# Shaping a minibinder against a Listeriaceae transglycosylase

A phenylalanine sat in the strands of this target, a transglycosylase from Listeriaceae, where separate parts of a 63-residue minibinder converged on it. Around it the site offered exposed strand edges, and beside it ran helices rich in lysine, arginine and hydrophobic side chains. All structures and outcomes here were computed rather than measured, and real binding may differ.

Target sequence, possibly one domain of the protein: MAETLANCDGCRKDFKIKYIKTTRKPDIQIMYFKCKYCKKIYISSATDADMRKEQVEIKMMMREANQLAANTAIPDWQIKNKWDHIESKKQRLTFRIKTLGNRYKEELR

Starting binder: GRIYIFFERDSAIIIIEDDGEIYVFTIDFRRNPSIWIFDDRDNIFIRIFRDGDDIYFFIDDDN

The predicted pose of the binder on its target:
Amino acid sequence: MAETLANCDGCRKDFKIKYIKTTRKPDIQIMYFKCKYCKKIYISSATDADMRKEQVEIKMMMREANQLAANTAIPDWQIKNKWDHIESKKQRLTFRIKTLGNRYKEELR
Amino acid sequence: GRIYIFFERDSAIIIIEDDGEIYVFTIDFRRNPSIWIFDDRDNIFIRIFRDGDDIYFFIDDDN
Repeated sequence: MAETLANCDGCRKDFKIKYIKTTRKPDIQIMYFKCKYCKKIYISSATDADMRKEQVEIKMMMREANQLAANTAIPDWQIKNKWDHIESKKQRLTFRIKTLGNRYKEELR
Repeated sequence: GRIYIFFERDSAIIIIEDDGEIYVFTIDFRRNPSIWIFDDRDNIFIRIFRDGDDIYFFIDDDN
């Protein structure tokens, strides 16, 4: 796993990201991390099982789009249509993550 | 590889060091409400967006 360092916007100190995962029934995963100095909380993810599948699907669609872009026989409009579809899925999933995160964020504080 | 993220109020900077190469992504949350980065070579997946005062930063490198 790649090491990830962050500069905290609360205290401007560098800290190593260490994810904390907690689960809720039926299958909700909340992932977050904290600045070890000022204790500011950063939410990484708030997802259910279907949302996690959707994230994997979007990742695979992005891989496919990148492979298509390397093929000079594919028209630009077709590649753009694929990215527009991917972007729509990203926006919908982002909204769902925000909704679920807002539901649980106060108990993390 | 190594990843560094610098959090700002309305923006973020992500620096990815990968096999001696450095990639810099500057994110303006006012222009792009969410950013998804996929580095297929290192299988690094990053998703970042903002909701009010909360910044959602997720990274998955499948290692």

In the starting model, the binder's first strand paired with target E3, L5 and N7, and its sixth with target I43. Its fourth and fifth strands faced the helices. Each variant was made from, and compared with, the best design so far, called the parent sequence.

## F to L at position 7

According to the prediction, the variant with F to L at position 7 bound the target worse than the parent sequence. Binder F7, in the first strand, had rested against target A6, D9, F33 and Y42. Leucine still reached D9 and Y42, but lost A6, F33 and the backbone pairing with target N7. The smaller side chain probably could not fill a space suited to an aromatic ring.

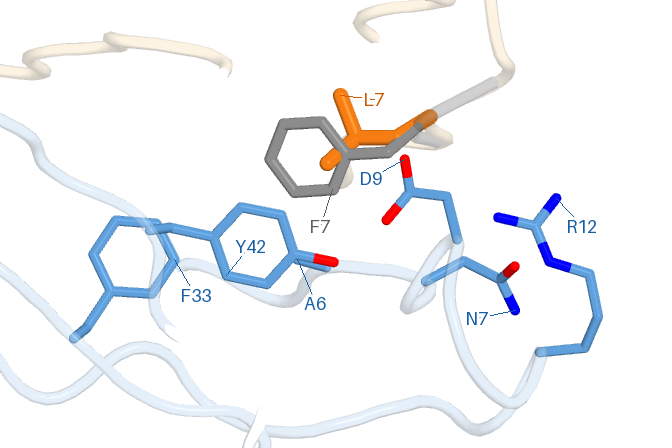
F to L at position 7, with the old side chain in gray, the new one in orange and target residues including A6, F33 and Y42 in blue. Throughout, dashed lines are the polar contacts of just the one model drawn; only those that persist from model to model count as bonds in the text.

## I to W at position 3, I to F at 5, S to Y at 34 and I to T at 59

In this binder, the four mutations sharply reduced predicted binding, leaving no reliable model of the complex. Binder I3 and I5 had paired with the target's first strand, I59 had leaned on target Y19, and loop residue S34 had only grazed target T94. Bulky rings may have crowded the strand pairing, but no mutation was isolated.

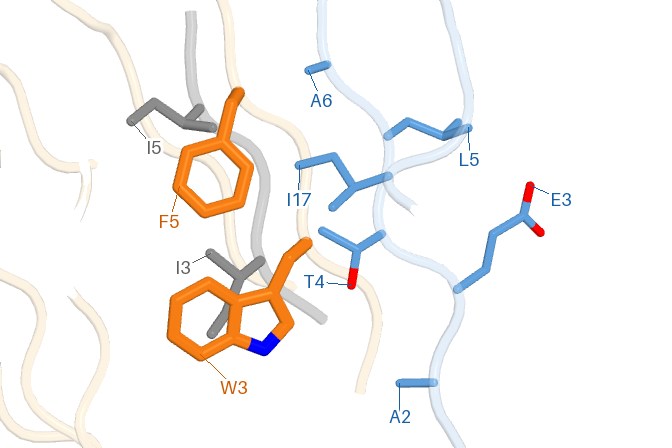
I to W at position 3 and I to F at 5, beside target E3, T4, L5 and A6.

## R to L at position 47 and F to E at 58

With these mutations, the modelled affinity fell steeply and the binder's placement became uncertain. Binder R47, in the fifth strand, had hydrogen-bonded to target Q55 and the backbone of target S44, which a leucine side chain cannot do. Glutamate at 58 put a charge where a ring had touched target M31. Either could have been responsible.

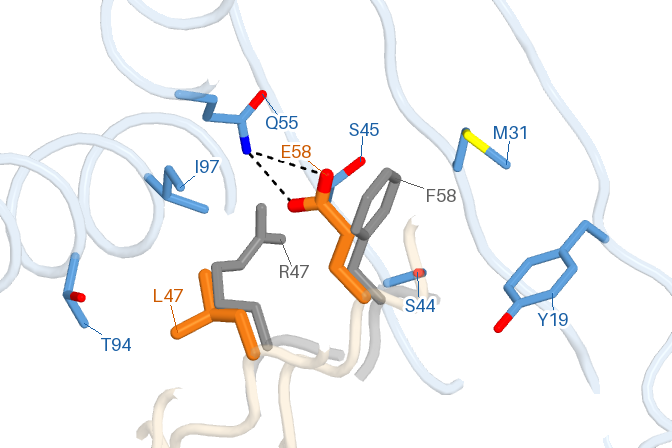
R to L at position 47 and F to E at 58, with target M31, S44, Q55 and I97.

## Y to A at position 4 and F to N at 49

The predicted interaction between the target and this variant suffered badly, and no convincing complex emerged. Binder Y4 had covered target L5 and hydrogen-bonded to target D14. Binder F49 had lain along a helix, against target T94, I97 and K98. Both replacements removed broad aromatic surfaces, a plausible cost that could not be divided between them.

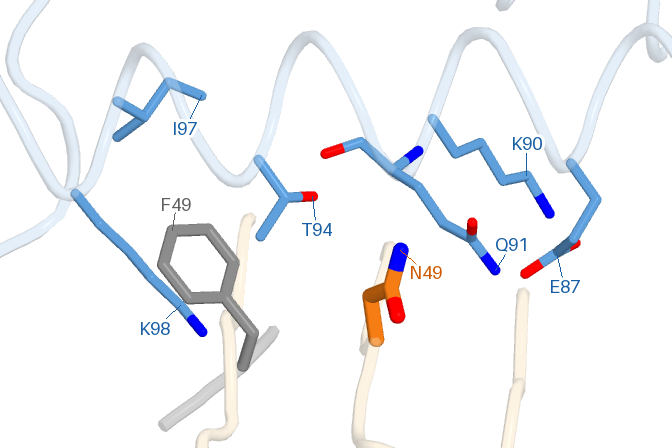
F to N at position 49, laid onto the earlier design's pose near target T94, I97 and K98.

## F to H at position 58 and I to M at 59

Carrying these sixth-strand mutations, the binder was essentially unchanged in predicted binding, and the parent sequence was retained. Histidine kept the contact with target M31 and added a hydrogen bond to target S44, while binder R47 lost its own bond to that residue. Methionine preserved the backbone hydrogen bond to target Y19 but no longer nestled against it. Gains and losses may have cancelled.

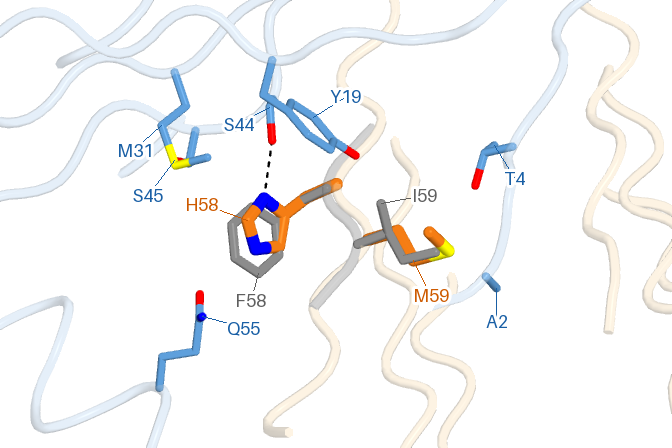
F to H at position 58 and I to M at 59, near target Y19, M31 and S44.

## F to Y at position 57

According to the prediction, the variant with F to Y at position 57 bound far worse than the parent sequence, with no dependable docked structure. Binder F57 had sat among target T4, I17 and F33 while its backbone paired with target I43. Tyrosine adds only a hydroxyl, so this largely nonpolar pocket probably lacked either room or a hydrogen-bonding partner for it.

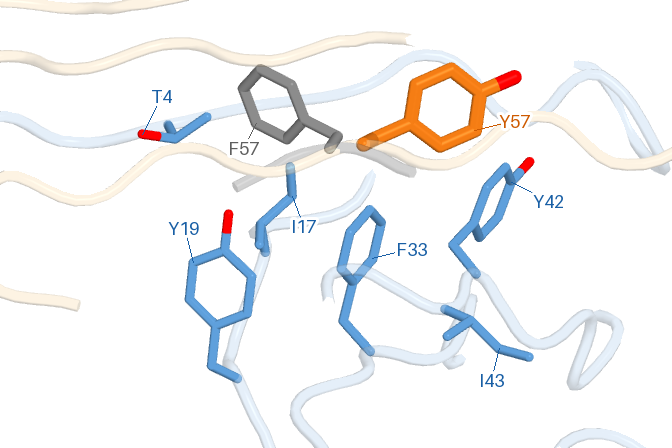
F to Y at position 57, among target T4, I17, F33 and I43.

## I to N at position 5 and D to N at 51

In this binder, the two asparagines greatly reduced expected binding, and the complex could not be modelled with confidence. Binder I5 had touched target A6 in the middle of the strand pairing, and asparagine is both more polar and a poorer strand former. Binder D51 had met target K98 and N102, where losing a negative charge might also have mattered.

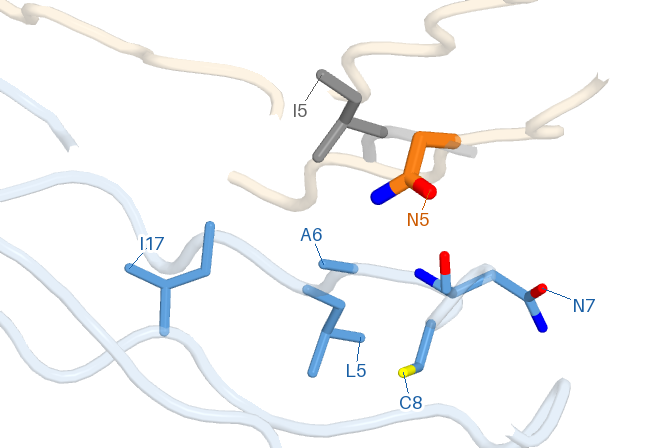
I to N at position 5, laid onto the earlier design's pose beside target L5, A6 and N7.

## E to R at position 8

With E to R at position 8, the predicted affinity rose, and this variant became the parent sequence. Binder E8, in the first strand, had formed a salt bridge with target R12. Arginine gave that up, hydrogen-bonding to target N7 and lying against R12 despite their like charges. Elsewhere, binder I55 gained backbone pairing with target I43 and contact with target Y42, while binder F6 and F7 lost their contacts with R12.

Arginines can stack their flat ends, and the new hydrogen bond and extended pairing may have outweighed the repulsion. Charge alone would have suggested the opposite result.

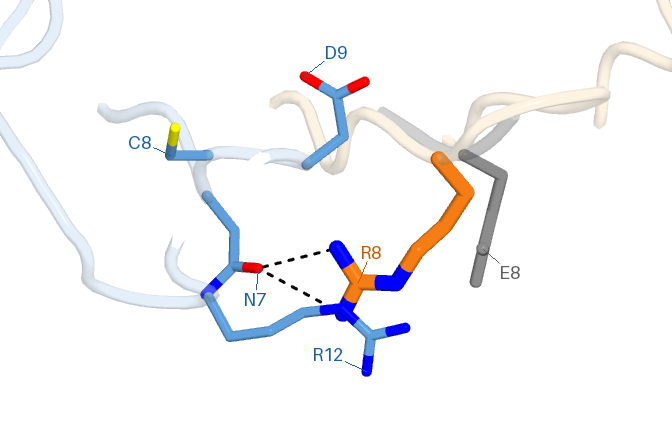
E to R at position 8, next to target N7 and R12.

## R to G at position 2, R to V at 47, F to S at 49 and I to F at 59

The computed interaction suffered heavily in this variant, whose position on the target was left unresolved. Binder R2 and I59 had made only glancing contacts in the parent sequence. Binder R47 and F49, however, had both pressed against target I97, with R47 also bonding to target Q55. Shortening both was a likely, though unseparated, cause.

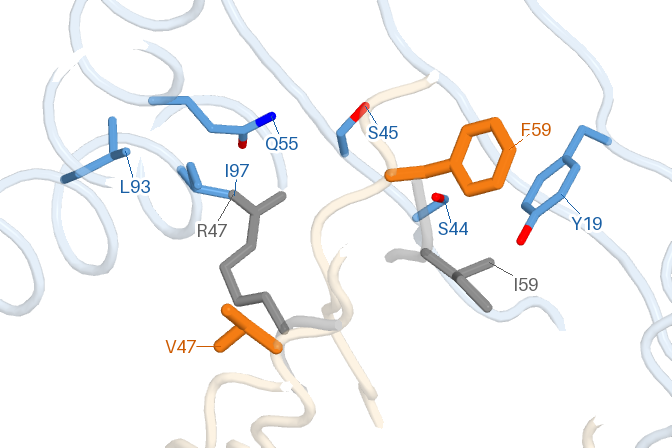
R to V at position 47 and I to F at 59, laid onto the earlier design's pose with target Y19, Q55 and I97.

## D to E at position 40

Carrying D to E at position 40, the binder was about unchanged in predicted binding, so the mutation was not kept. In this loop, aspartate had formed a salt bridge with target R63. The longer glutamate hydrogen-bonded to target N66 instead, apparently trading one polar contact for another of similar worth.

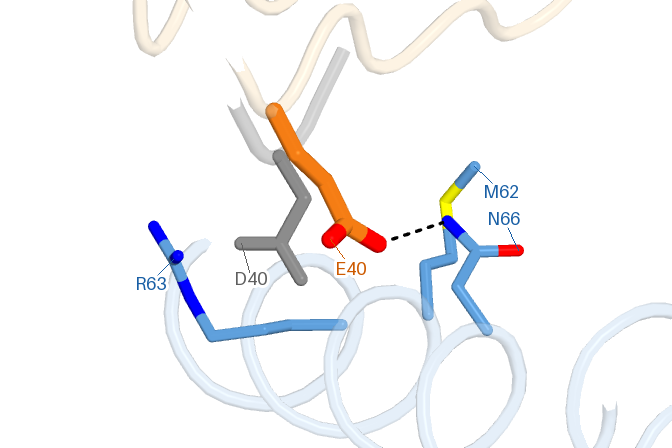
D to E at position 40, near target R63 and N66.

## I to M at position 5, S to T at 34, D to E at 51 and D to E at 54

According to the prediction, this variant bound far worse than the parent sequence and had no trustworthy bound arrangement. Binder D51 had hydrogen-bonded to target N102, and binder D54 had formed a salt bridge with target K105. Glutamates kept those charges but changed their reach, while methionine removed a strand-favoring branched side chain at 5. Binder S34 had been marginal. The contacts did not single out a cause.

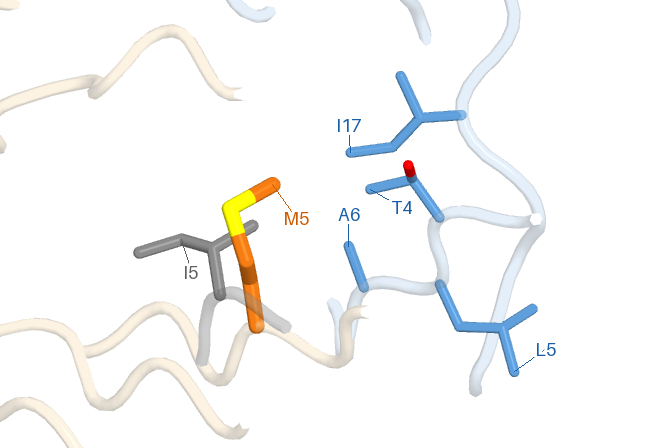
I to M at position 5, beside target T4, L5, A6 and I17.

## F to H at position 7 and D to E at 61

In this binder, the pair of mutations severely reduced predicted binding, and the model settled on no clear complex. Histidine put a smaller, polar ring where binder F7 had met target F33 and Y42. Glutamate lengthened binder D61, which had hydrogen-bonded to the backbone of target A2. The earlier leucine result made position 7 a suspect, without clearing position 61.

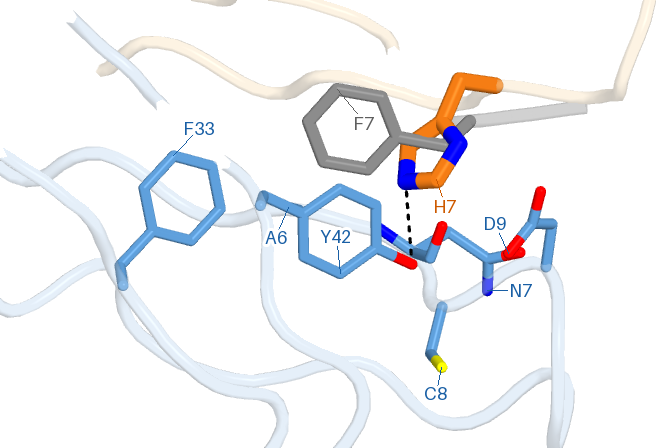
F to H at position 7, among target A6, D9, F33 and Y42.

## F to L at position 7, R to K at 8, F to Y at 38 and R to E at 47

With these mutations, the expected affinity fell a long way, and the docking became unreliable. Leucine at 7 had already been unfavorable alone. Lysine lacked the flat end that binder R8 could present to target R12, tyrosine added a hydroxyl near target K59, M62 and R63, and glutamate reversed the charge facing target Q55. Several costs may have accumulated.

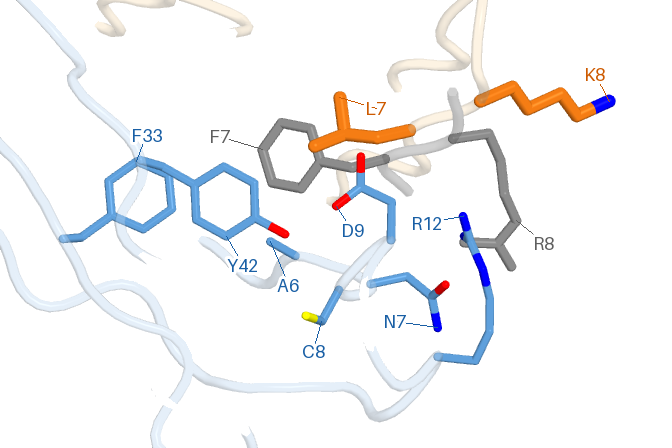
F to L at position 7 and R to K at 8, with target N7, R12, F33 and Y42.

## Y to R at position 4

The predicted interaction was largely unaffected by Y to R at position 4, and the parent sequence stayed. Tyrosine had lain against target L5, whereas arginine formed a salt bridge with target D14. This first-strand position seemed able to use either neighbor.

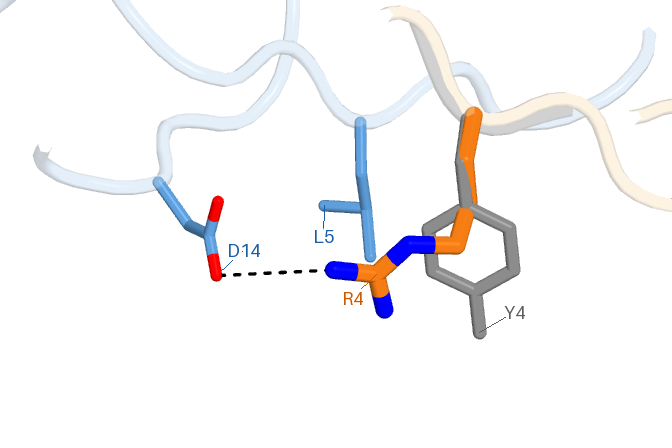
Y to R at position 4, with target L5 and D14.

## I to V at position 5, I to P at 22, F to L at 38 and F to L at 57

Carrying these mutations, the binder was improved in predicted binding, and all four entered the parent sequence. Binder V5 kept the pairing with target L5 and N7 but lost contact with target A6. Binder L38 held target M62 and R63 while releasing K59. Binder L57 retained target F33 and its backbone bonds but no longer reached target I17. Loop position 22 had no lasting target contact before or after, and binder I59 gained contact with target T4.

These mostly diminished contacts did not explain the gain. Smaller hydrophobic side chains may have eased the fit, or proline may have stiffened its loop.

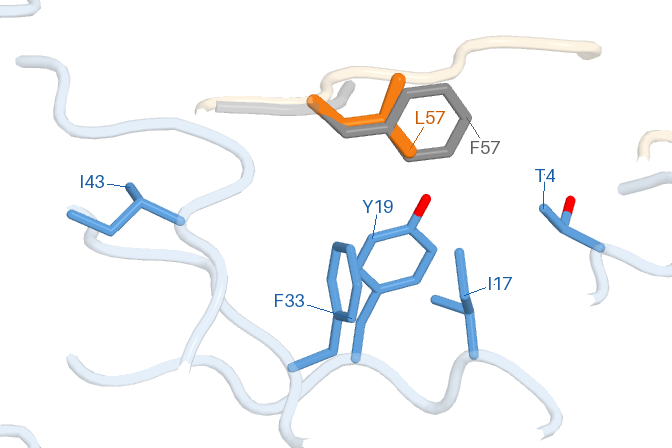
F to L at position 57, among target T4, I17, F33 and I43.

## I to S at position 35 and D to E at 40

According to the prediction, this variant bound better than the parent sequence, which it replaced. Binder D40 had by now only brushed target R63 and N66, and glutamate made a hydrogen bond to N66. Position 35, in the fourth strand, had no persistent target contact with either side chain. Binder R2 gained contact with target L5. Glutamate had been neutral in an earlier background, so the gain could reflect serine, the changed surroundings or the combination.

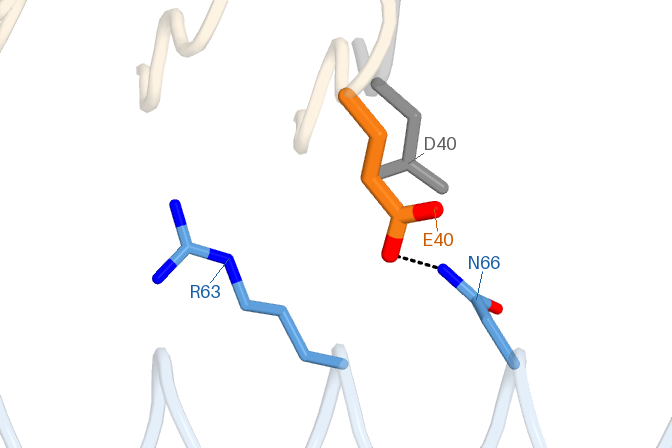
D to E at position 40, beside target R63 and N66.

## What the target wants from a binder

The best design overall carried V5, R8, P22, S35, L38, E40 and L57. It was predicted to bind far better than the starting binder, with a confidently modelled interface.

Final binder: GRIYVFFRRDSAIIIIEDDGEPYVFTIDFRRNPSSWILDERDNIFIRIFRDGDDIYLFIDDDN

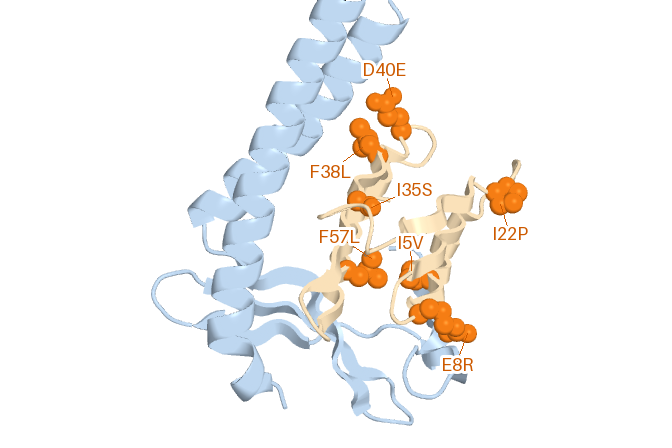
The final complex, with the target in pale blue, the binder in pale orange and side chains that differ from the start as orange spheres.

The predictions favored backbone pairing from binder positions 3 and 5 to the target's first strand, and from 55 and 57 to target I43. Position 5 did well with branched isoleucine or valine. Beside target F33, the favored choices were phenylalanine at binder position 7 and phenylalanine or leucine at 57. Arginine was preferred to glutamate at 8, despite target R12.

Along the helices, the best model used hydrophobic binder residues W36, L38, F45, F49 and Y56. Binder E40, R47, D51 and D54 supplied polar partners for target N66, Q55, N102 and K105, respectively. Positions 4, 58 and 59 tolerated some substitution.

The clearest things to avoid, by these predictions, were tyrosine at 57 and leucine at 7. Every variant that replaced binder R47, F49 or D51 also fared far worse, though always alongside other mutations, so the case for preserving those residues was suggestive rather than settled.